Side-chain preferences of a nanobody directed at a Thermoprotei chorismate-binding protein

The target was a chorismate-binding protein from Thermoprotei: MIKCPVCGHEGNEGEFKLFKEPWKFRFYDVKRLECPKCHAIFNYYSGTSPKGRKSEFVIKVKPREVKRVKK

The starting binder was a nanobody (VHH): QLQLVESGGGLVQPGGSLRLSCEASGFTDNILYNGWYRQAPGKQRELVAFIDIGGLTEYADSVKGRFTISRDNAKNTVYLQMNSLRPEDTAIYYCAADRDGHYYEYLYWGKGTPVTVSS

A model of the two together, with the target as the first chain:
């Protein structure tokens, strides 16, 4: 069950529209999803840690203007 | 400026305890990952513990049961509670963070806080 971080709608993963191709971040598989009820865009993170423990969470997507610090 | 500032290091006797703190500033996005790493003289930097935004924690085998990582999101601060310290825990301890990684992985590092466990 995935819960929209904006409106709280819960559903199976297939109820959420895939916004772009999935990718990996650290040990997570990441999917950018659109909520079927409120149309919010969020990232769904899910994965198995190096020691075999499962983790999943959602983060609302919003514009970013953070400049990266380079040495 | 994105900064991580460690504190709480020092000299302690074997069997003692220390609590390290790592305060993050300048981060406007969620910090997805926080880690504590350590580096002893002549050794590679090694992961000690991490915590992710979902609350998952993991520990190096050498510290499991003795160290506890925790995070206070209201203060943007990560802690490492170190109990039952041993001389082999002597190292410089570094805080690391990766923010919400929309595009690629990048660890931000603190400057480190030295910990010495010695009689």
């Amino acid at each position: 069950m995935i819960k929209c971080p904006v409106c709280g709608h819960e559903g199976n993963e297939g109820e959420f529209k895939l916004f772009k191709e999935p990718w990996k971040f650290r040990f997570y598989d990441v999917k950018r999803l659109e909520c079927p009820k409120c149309h919010a865009i969020f990232n769904y993170y899910s994965g198995t840690s190096p020691k075999g423990r499962k983790s999943e969470f959602v983060i609302k997507v919003k514009p970013r203007e953070v400049k990266r610090v380079k040495k | 400026q994105l900064q991580l500032v460690e504190s709480g290091g020092g000299l302690v006797q074997p069997g003692g305890s220390l609590r390290l703190s790592c305060e993050a500033s300048g981060f406007t996005d969620n910090i997805l990952y926080n880690g504590w790493y350590r580096q002893a003289p002549g050794k590679q930097r090694e992961l000690v513990a991490f915590i992710d935004i979902g609350g998952l924690t993991e520990y190096a085998d050498s510290v499991k049961g003795r160290f506890t990582i925790s995070r206070d999101n209201a203060k943007n601060t990560v802690y490492l509670q170190m109990n039952s310290l041993r001389p082999e825990d002597t190292a410089i301890y570094y805080c690391a963070a990766d923010r919400d990684g929309h595009y690629y992985e990048y660890l931000y590092w603190g400057k480190g806080t030295p910990v010495t466990v010695s009689s």

Residues were numbered sequentially along each chain, without an antibody numbering scheme. All structures and binding outcomes were computed predictions, and none was measured experimentally.

The site on the target combined an aromatic and hydrophobic strand surface, including F25, Y28, Y45, F57 and I59, with loops bearing R26, F27 and K51. In the starting model, binder L32 in CDR1 and I53 in CDR2 rested on the strands. The rest of CDR2 met target F27, Y28 and the stretch from S49 to S55, while CDR3 lay against target F25, R26, I59 and V61. Each variant was made from the best design so far, termed the current lead, and compared with it.

The variant carrying G54V and Y104F was predicted to be a far worse binder than the starting design. Binder G54 had only grazed target F57, and binder Y104 had lightly touched target F25 and R68. The edits added a branched side chain and removed a hydroxyl, and no reliable complex was obtained. Such slight original contacts did not explain the size of the loss.

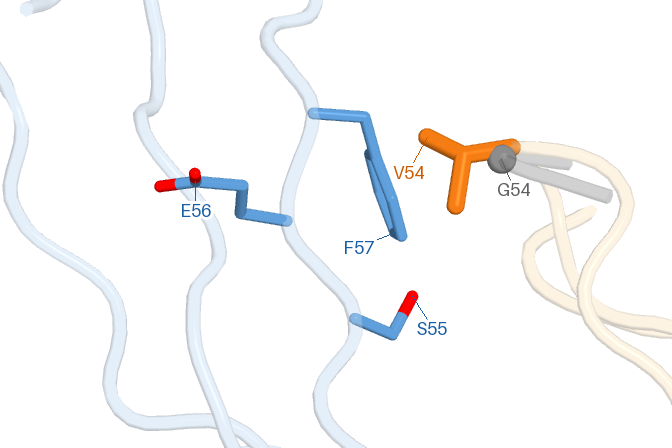
G54V laid onto the earlier pose near target S55, E56 and F57, with the old side chain gray, the new one orange and target residues blue. Here and below, any dashes link polar atoms that lie close in one sampled model; the text follows the consensus of the predictions, so the two can differ.

By the model's reckoning, the T28S and E58R variant bound far more weakly than the current lead. Binder T28 had made no stable contact, whereas E58 had hydrogen-bonded to target S49 and the backbone of K51. The variant could not be placed with confidence. Putting a positive arginine beside the target lysine was a plausible cause, although the edits were not separated.

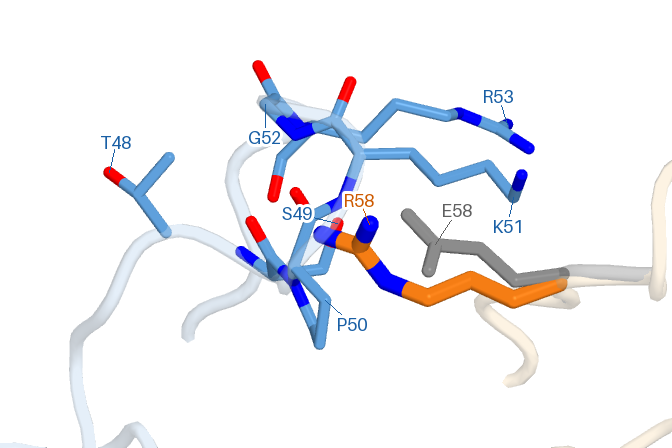
E58R superimposed on the earlier pose, beside target S49, P50 and K51.

With D52L and E58H, interaction with the target was predicted to be strongly disfavoured. Binder D52 had hydrogen-bonded to target Y28 and S55, which a leucine side chain cannot do, and histidine lacked the negative charge that E58 had offered target K51. No dependable pose emerged, perhaps because both polar attachments of CDR2 were disturbed together.

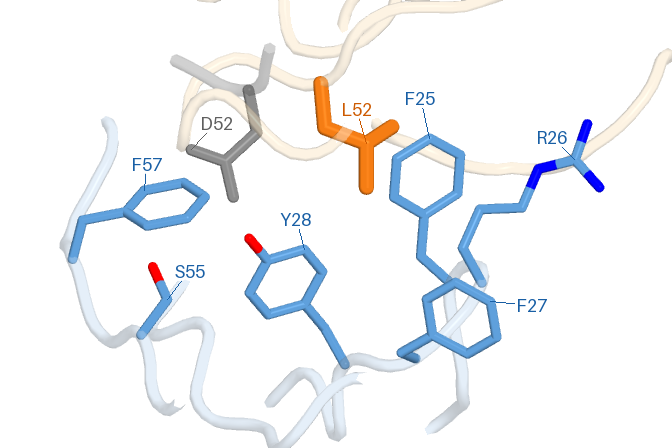
D52L among target F25, R26, F27, Y28, S55 and F57.

Predicted affinity following F50Y and G54R turned out far lower. Binder F50 had lain against target F27, and G54 had skimmed target F57. The edits introduced a hydroxyl at an aromatic contact and a long, charged side chain where there had been none. Without a trustworthy bound structure, the loss could not be assigned to either.

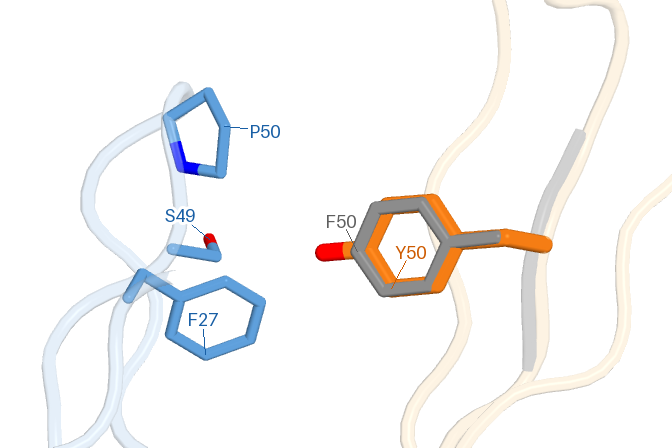
F50Y laid onto the earlier pose, with target F27, S49 and P50.

L32I together with H102G gave a better predicted binder. Binder L32 had contacted target F25, Y28, Y45 and F57; isoleucine, branching closer to the backbone, exchanged Y28 for I59 and kept the others. Glycine gave up the contact of H102 with target V61 and only brushed target W23, while binder D100 gained contact with target Y45. Either a better hydrophobic fit or a more flexible CDR3 might have been responsible. Both edits were carried forward in the new lead.

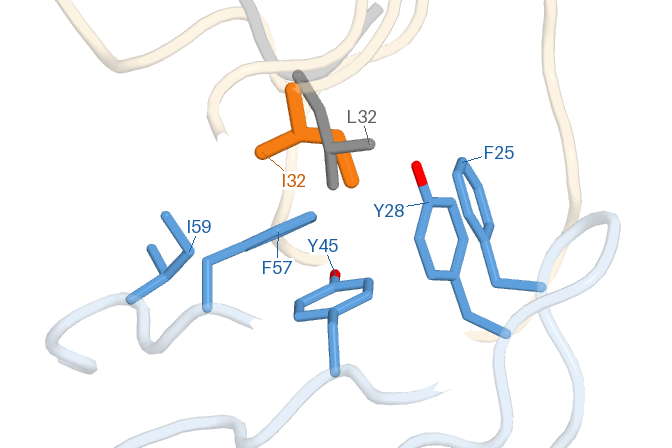
L32I against target F25, Y28, Y45, F57 and I59.

The model rated the I32V and Y33P variant a far weaker binder than the current lead. Binder I32 had occupied the hydrophobic strand surface, with Y33 against target R26. Valine shortened the first side chain, and proline removed the aromatic ring of the second while constraining the backbone. Poorer packing or a distorted CDR1 could have explained why no convincing pose was found.

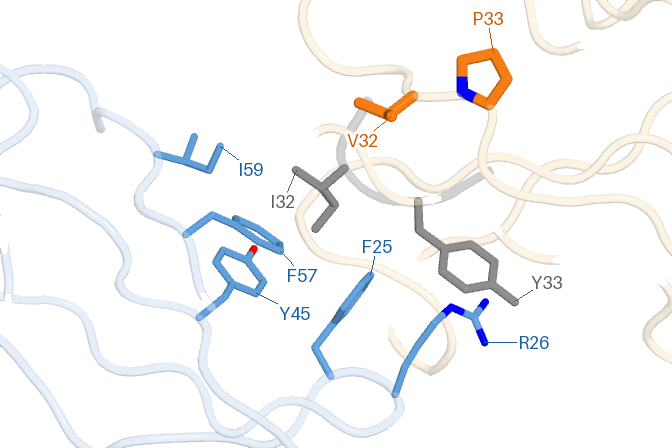
I32V and Y33P placed on the earlier pose, near target F25, R26, Y45, F57 and I59.

Under D52W and E58D, the modelled interaction was heavily disfavoured. Tryptophan replaced the small carboxylate that had bonded to target Y28 and S55. Aspartate preserved the charge at binder position 58 but, being shorter, may not have reached target S49 and the K51 backbone. The bound arrangement was too uncertain to confirm this.

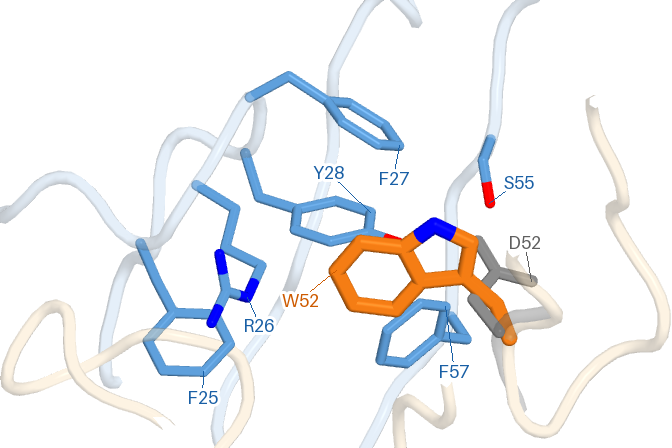
D52W overlaid on the earlier pose, with target F27, Y28, S55 and F57.

Computed affinity after D52L and E105L was far lower. Besides the bonds made by binder D52, the lead had used E105 to contact target F25 and to engage R26 through a salt bridge and a hydrogen bond to its backbone. Leucines could supply none of these polar interactions, which probably contributed to the absence of a well-defined complex.

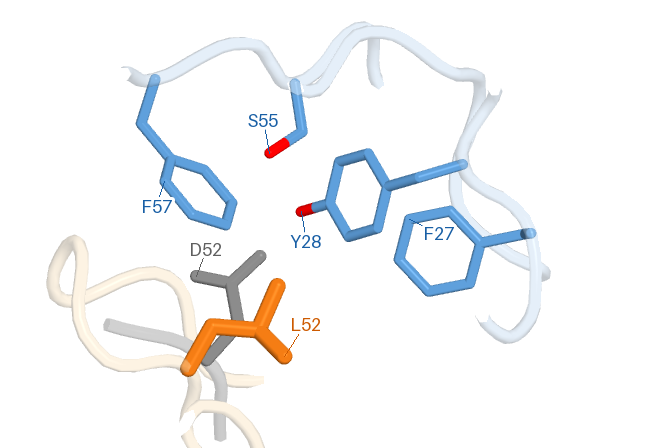
D52L beside target F27, Y28, S55 and F57.

The pairing of L56D and L107N produced a far worse predicted binder. Binder L56 had rested against target F27, R53 and S55, and L107 against target R26. Both replacements were polar, and the variant had no reliable placement. Lost nonpolar contact may have outweighed any attraction between the new aspartate and target R53.

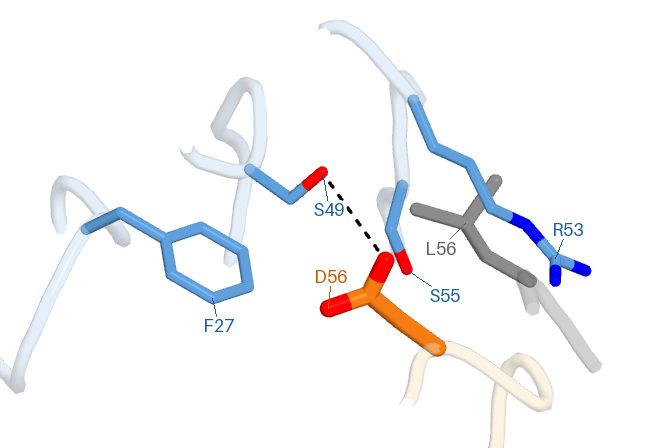
L56D near target F27, S49, R53 and S55.

As the model judged it, the L56R and G102T variant was far weaker than the current lead. Arginine brought positive charge to a position adjoining target R53, and threonine restricted the binder backbone where glycine had just reached target W23. Repulsion and reduced loop flexibility were both possible, but the pose remained unresolved.

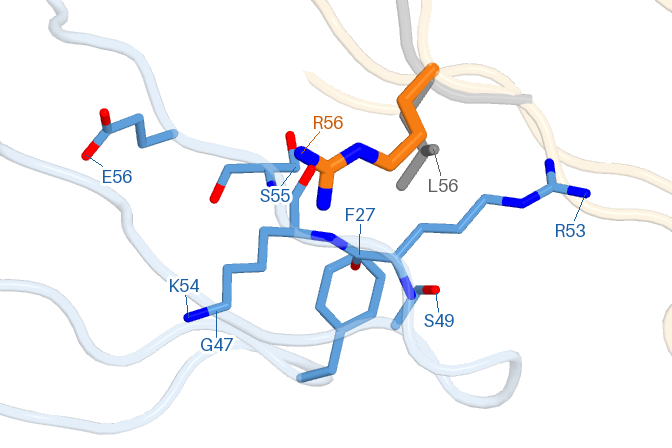
L56R laid onto the earlier pose, near target F27, S49, R53 and S55.

With E58R and G102A, binding was expected to be strongly disfavoured. Arginine again displaced the glutamate that had bonded to target S49 and K51, while alanine added only a methyl group near target W23. No credible complex resulted. The recurrence cast suspicion on the charge reversal, although a need for glycine at binder position 102 was not excluded.

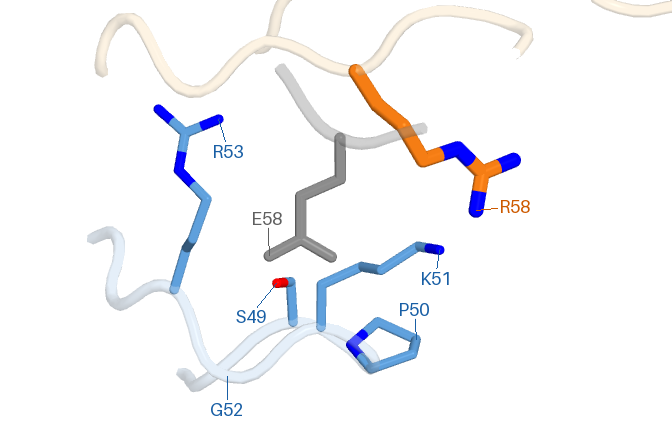
E58R alongside target S49, P50, K51, G52 and R53.

Following I53L and E58Y, predicted affinity came out lower. Binder L53 retained contact with target F57 but lost I59. Binder Y58 lay against target P50 and K51 without the glutamate's hydrogen bonds, and binder L107 left target R26. The ring's packing apparently did not make up for these combined losses.

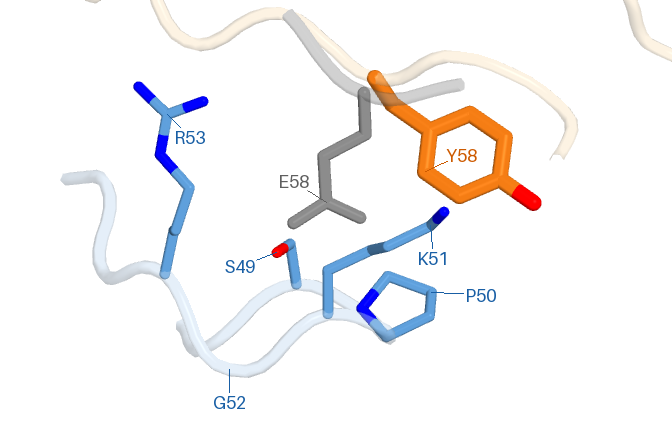
E58Y with target S49, P50, K51, G52 and R53.

D52N combined with L56V made a far worse binder in the prediction. Asparagine kept the approximate shape of binder D52 but changed its charge and hydrogen-bonding pattern beside target Y28 and S55. Valine had less reach than L56 towards target F27 and R53. That such conservative edits left no secure pose suggested exacting requirements at one or both positions.

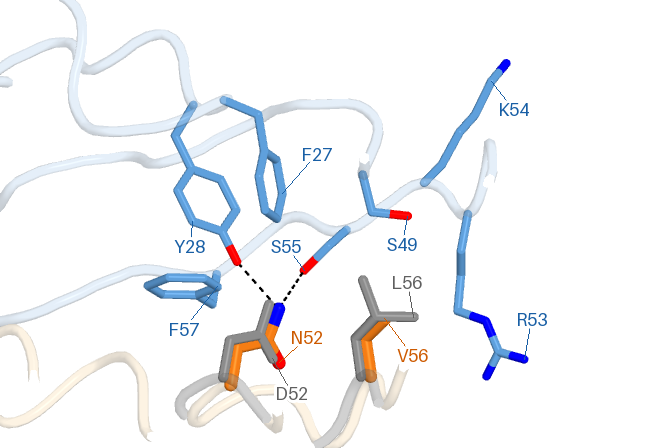
D52N and L56V near target F27, Y28, R53, S55 and F57.

By the model's estimate, the D52F and D100R variant was a weaker binder than the current lead. Binder F52 settled against target F25, R26, F27 and Y28, so a ring could be accommodated, but the hydrogen bonds to Y28 and S55 disappeared. Binder R100 touched only target I59, whereas D100 had also hydrogen-bonded to target N43 and Y45. Binder I32 and L107 lost target F57 and R26, respectively. The added aromatic contact seemed insufficient compensation.

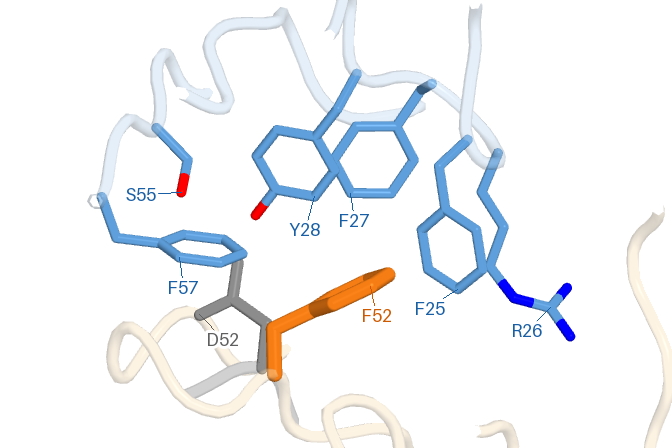
D52F among target F25, R26, F27, Y28, S55 and F57.

Under L56K and L107F, the computed interaction was greatly disfavoured. Lysine placed a positive charge near target R53, and phenylalanine put a rigid ring where leucine had met target R26. The complex could not be modelled reliably. Acidic, basic and smaller replacements of binder L56 had now all accompanied large losses, suggesting a preference for leucine, though none was tested alone.

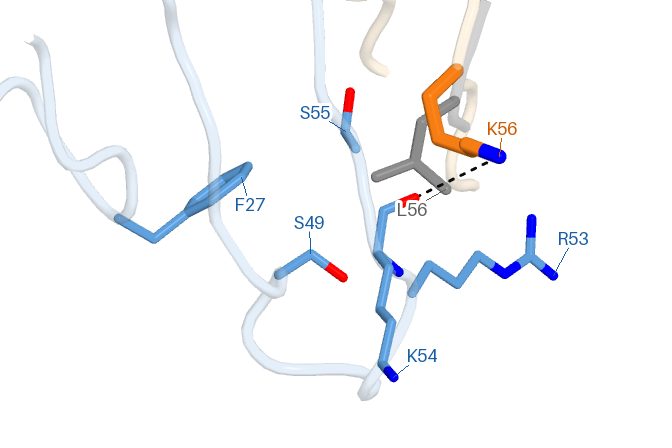
L56K beside target F27, S49, R53, K54 and S55.

Predicted affinity following Y33I and G54R turned out higher. Binder I33 kept the tyrosine's contact with target R26 and added F27 and Y28, while R54 lay along target S55. Binder I32, F50 and D98 gained packing against target Y28, P50 and R26, respectively; binder D52 and L56 lost contact with target F57 and S55, and D100 lost its bond to target N43. Broader packing may have driven the gain, and G54R was evidently tolerable here despite its earlier result with F50Y. This variant became the current lead.

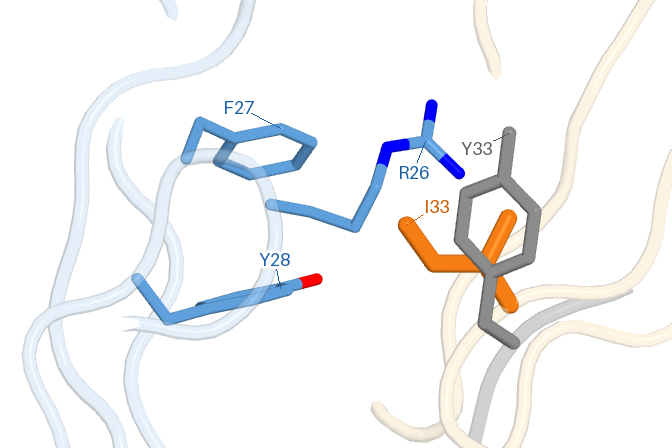
Y33I against target R26, F27 and Y28.

I33Y, a reversion, together with E105Y yielded a better predicted binder. Restored Y33 contacted only target R26. Binder E105, which in the lead had simply rested on target F25 and R26, became a tyrosine that packed against target W23, F25 and Y45 and hydrogen-bonded to W23 and Y45. Binder N30 and I32 gained contact with target I59, and framework Y37 bonded to target R26, while binder D29 lost its salt bridge with target K62 and I32 left target Y28. A hydroxyl-bearing ring plausibly suited this aromatic patch, although its effect was not isolated from the reversion. Both edits were kept.

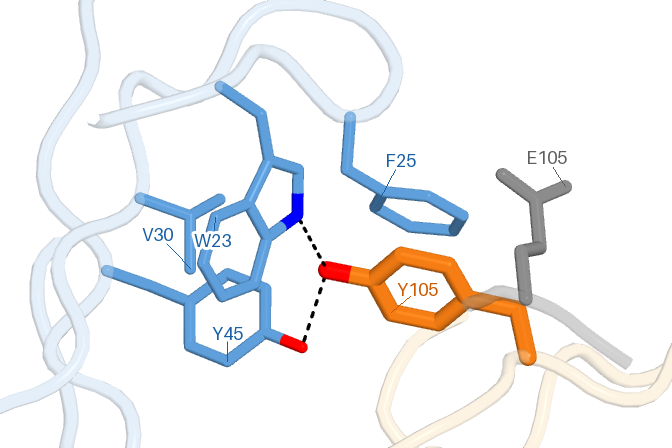
E105Y with the old binder laid onto the new pose, near target W23, F25, V30 and Y45.

This variant was the best overall, with a confidently modelled interface and far better predicted binding than the starting design. It differed from the start by L32I, G54R, H102G and E105Y: QLQLVESGGGLVQPGGSLRLSCEASGFTDNIIYNGWYRQAPGKQRELVAFIDIRGLTEYADSVKGRFTISRDNAKNTVYLQMNSLRPEDTAIYYCAADRDGGYYYYLYWGKGTPVTVSS

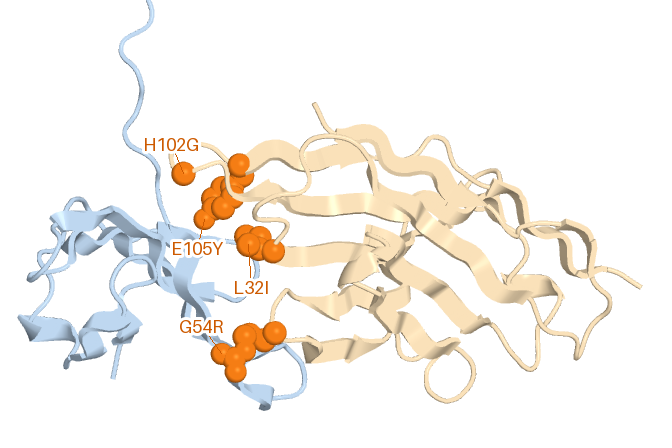
The whole final complex, with the target pale blue, the binder pale orange and side chains that differ from the start as orange spheres.

Because edits came in pairs, the preferences at individual positions remained inferences. On the target's strands, the predictions favoured branched hydrophobic side chains, with binder I32 against target F25, Y45, F57 and I59, and binder I53 against target F57. They also favoured tyrosine at binder position 105, where it combined packing with hydrogen bonds to target W23 and Y45. The best design had a long arginine at position 54 along target E56 and F57, and a glycine at 102 whose backbone bonded to target R32 and N43. Binder position 33 accepted tyrosine or isoleucine beside target R26.

Around this core, the predictions favoured retaining the binder's acidic residues: D52 for target Y28 and S55, E58 for target S49 and K51, and D100 for target N43 and Y45. Salt bridges from binder D61 and D98 to target K51 and R26 were present in the best design but were never probed. The changes to avoid, as modelled, were replacement of binder D52 or E58, even by close relatives, charged or shorter substitutes for L56, and valine at 32 combined with proline at 33. Variants altering binder F50 or L107 also fared poorly, so the predictions favoured leaving those hydrophobic residues in place.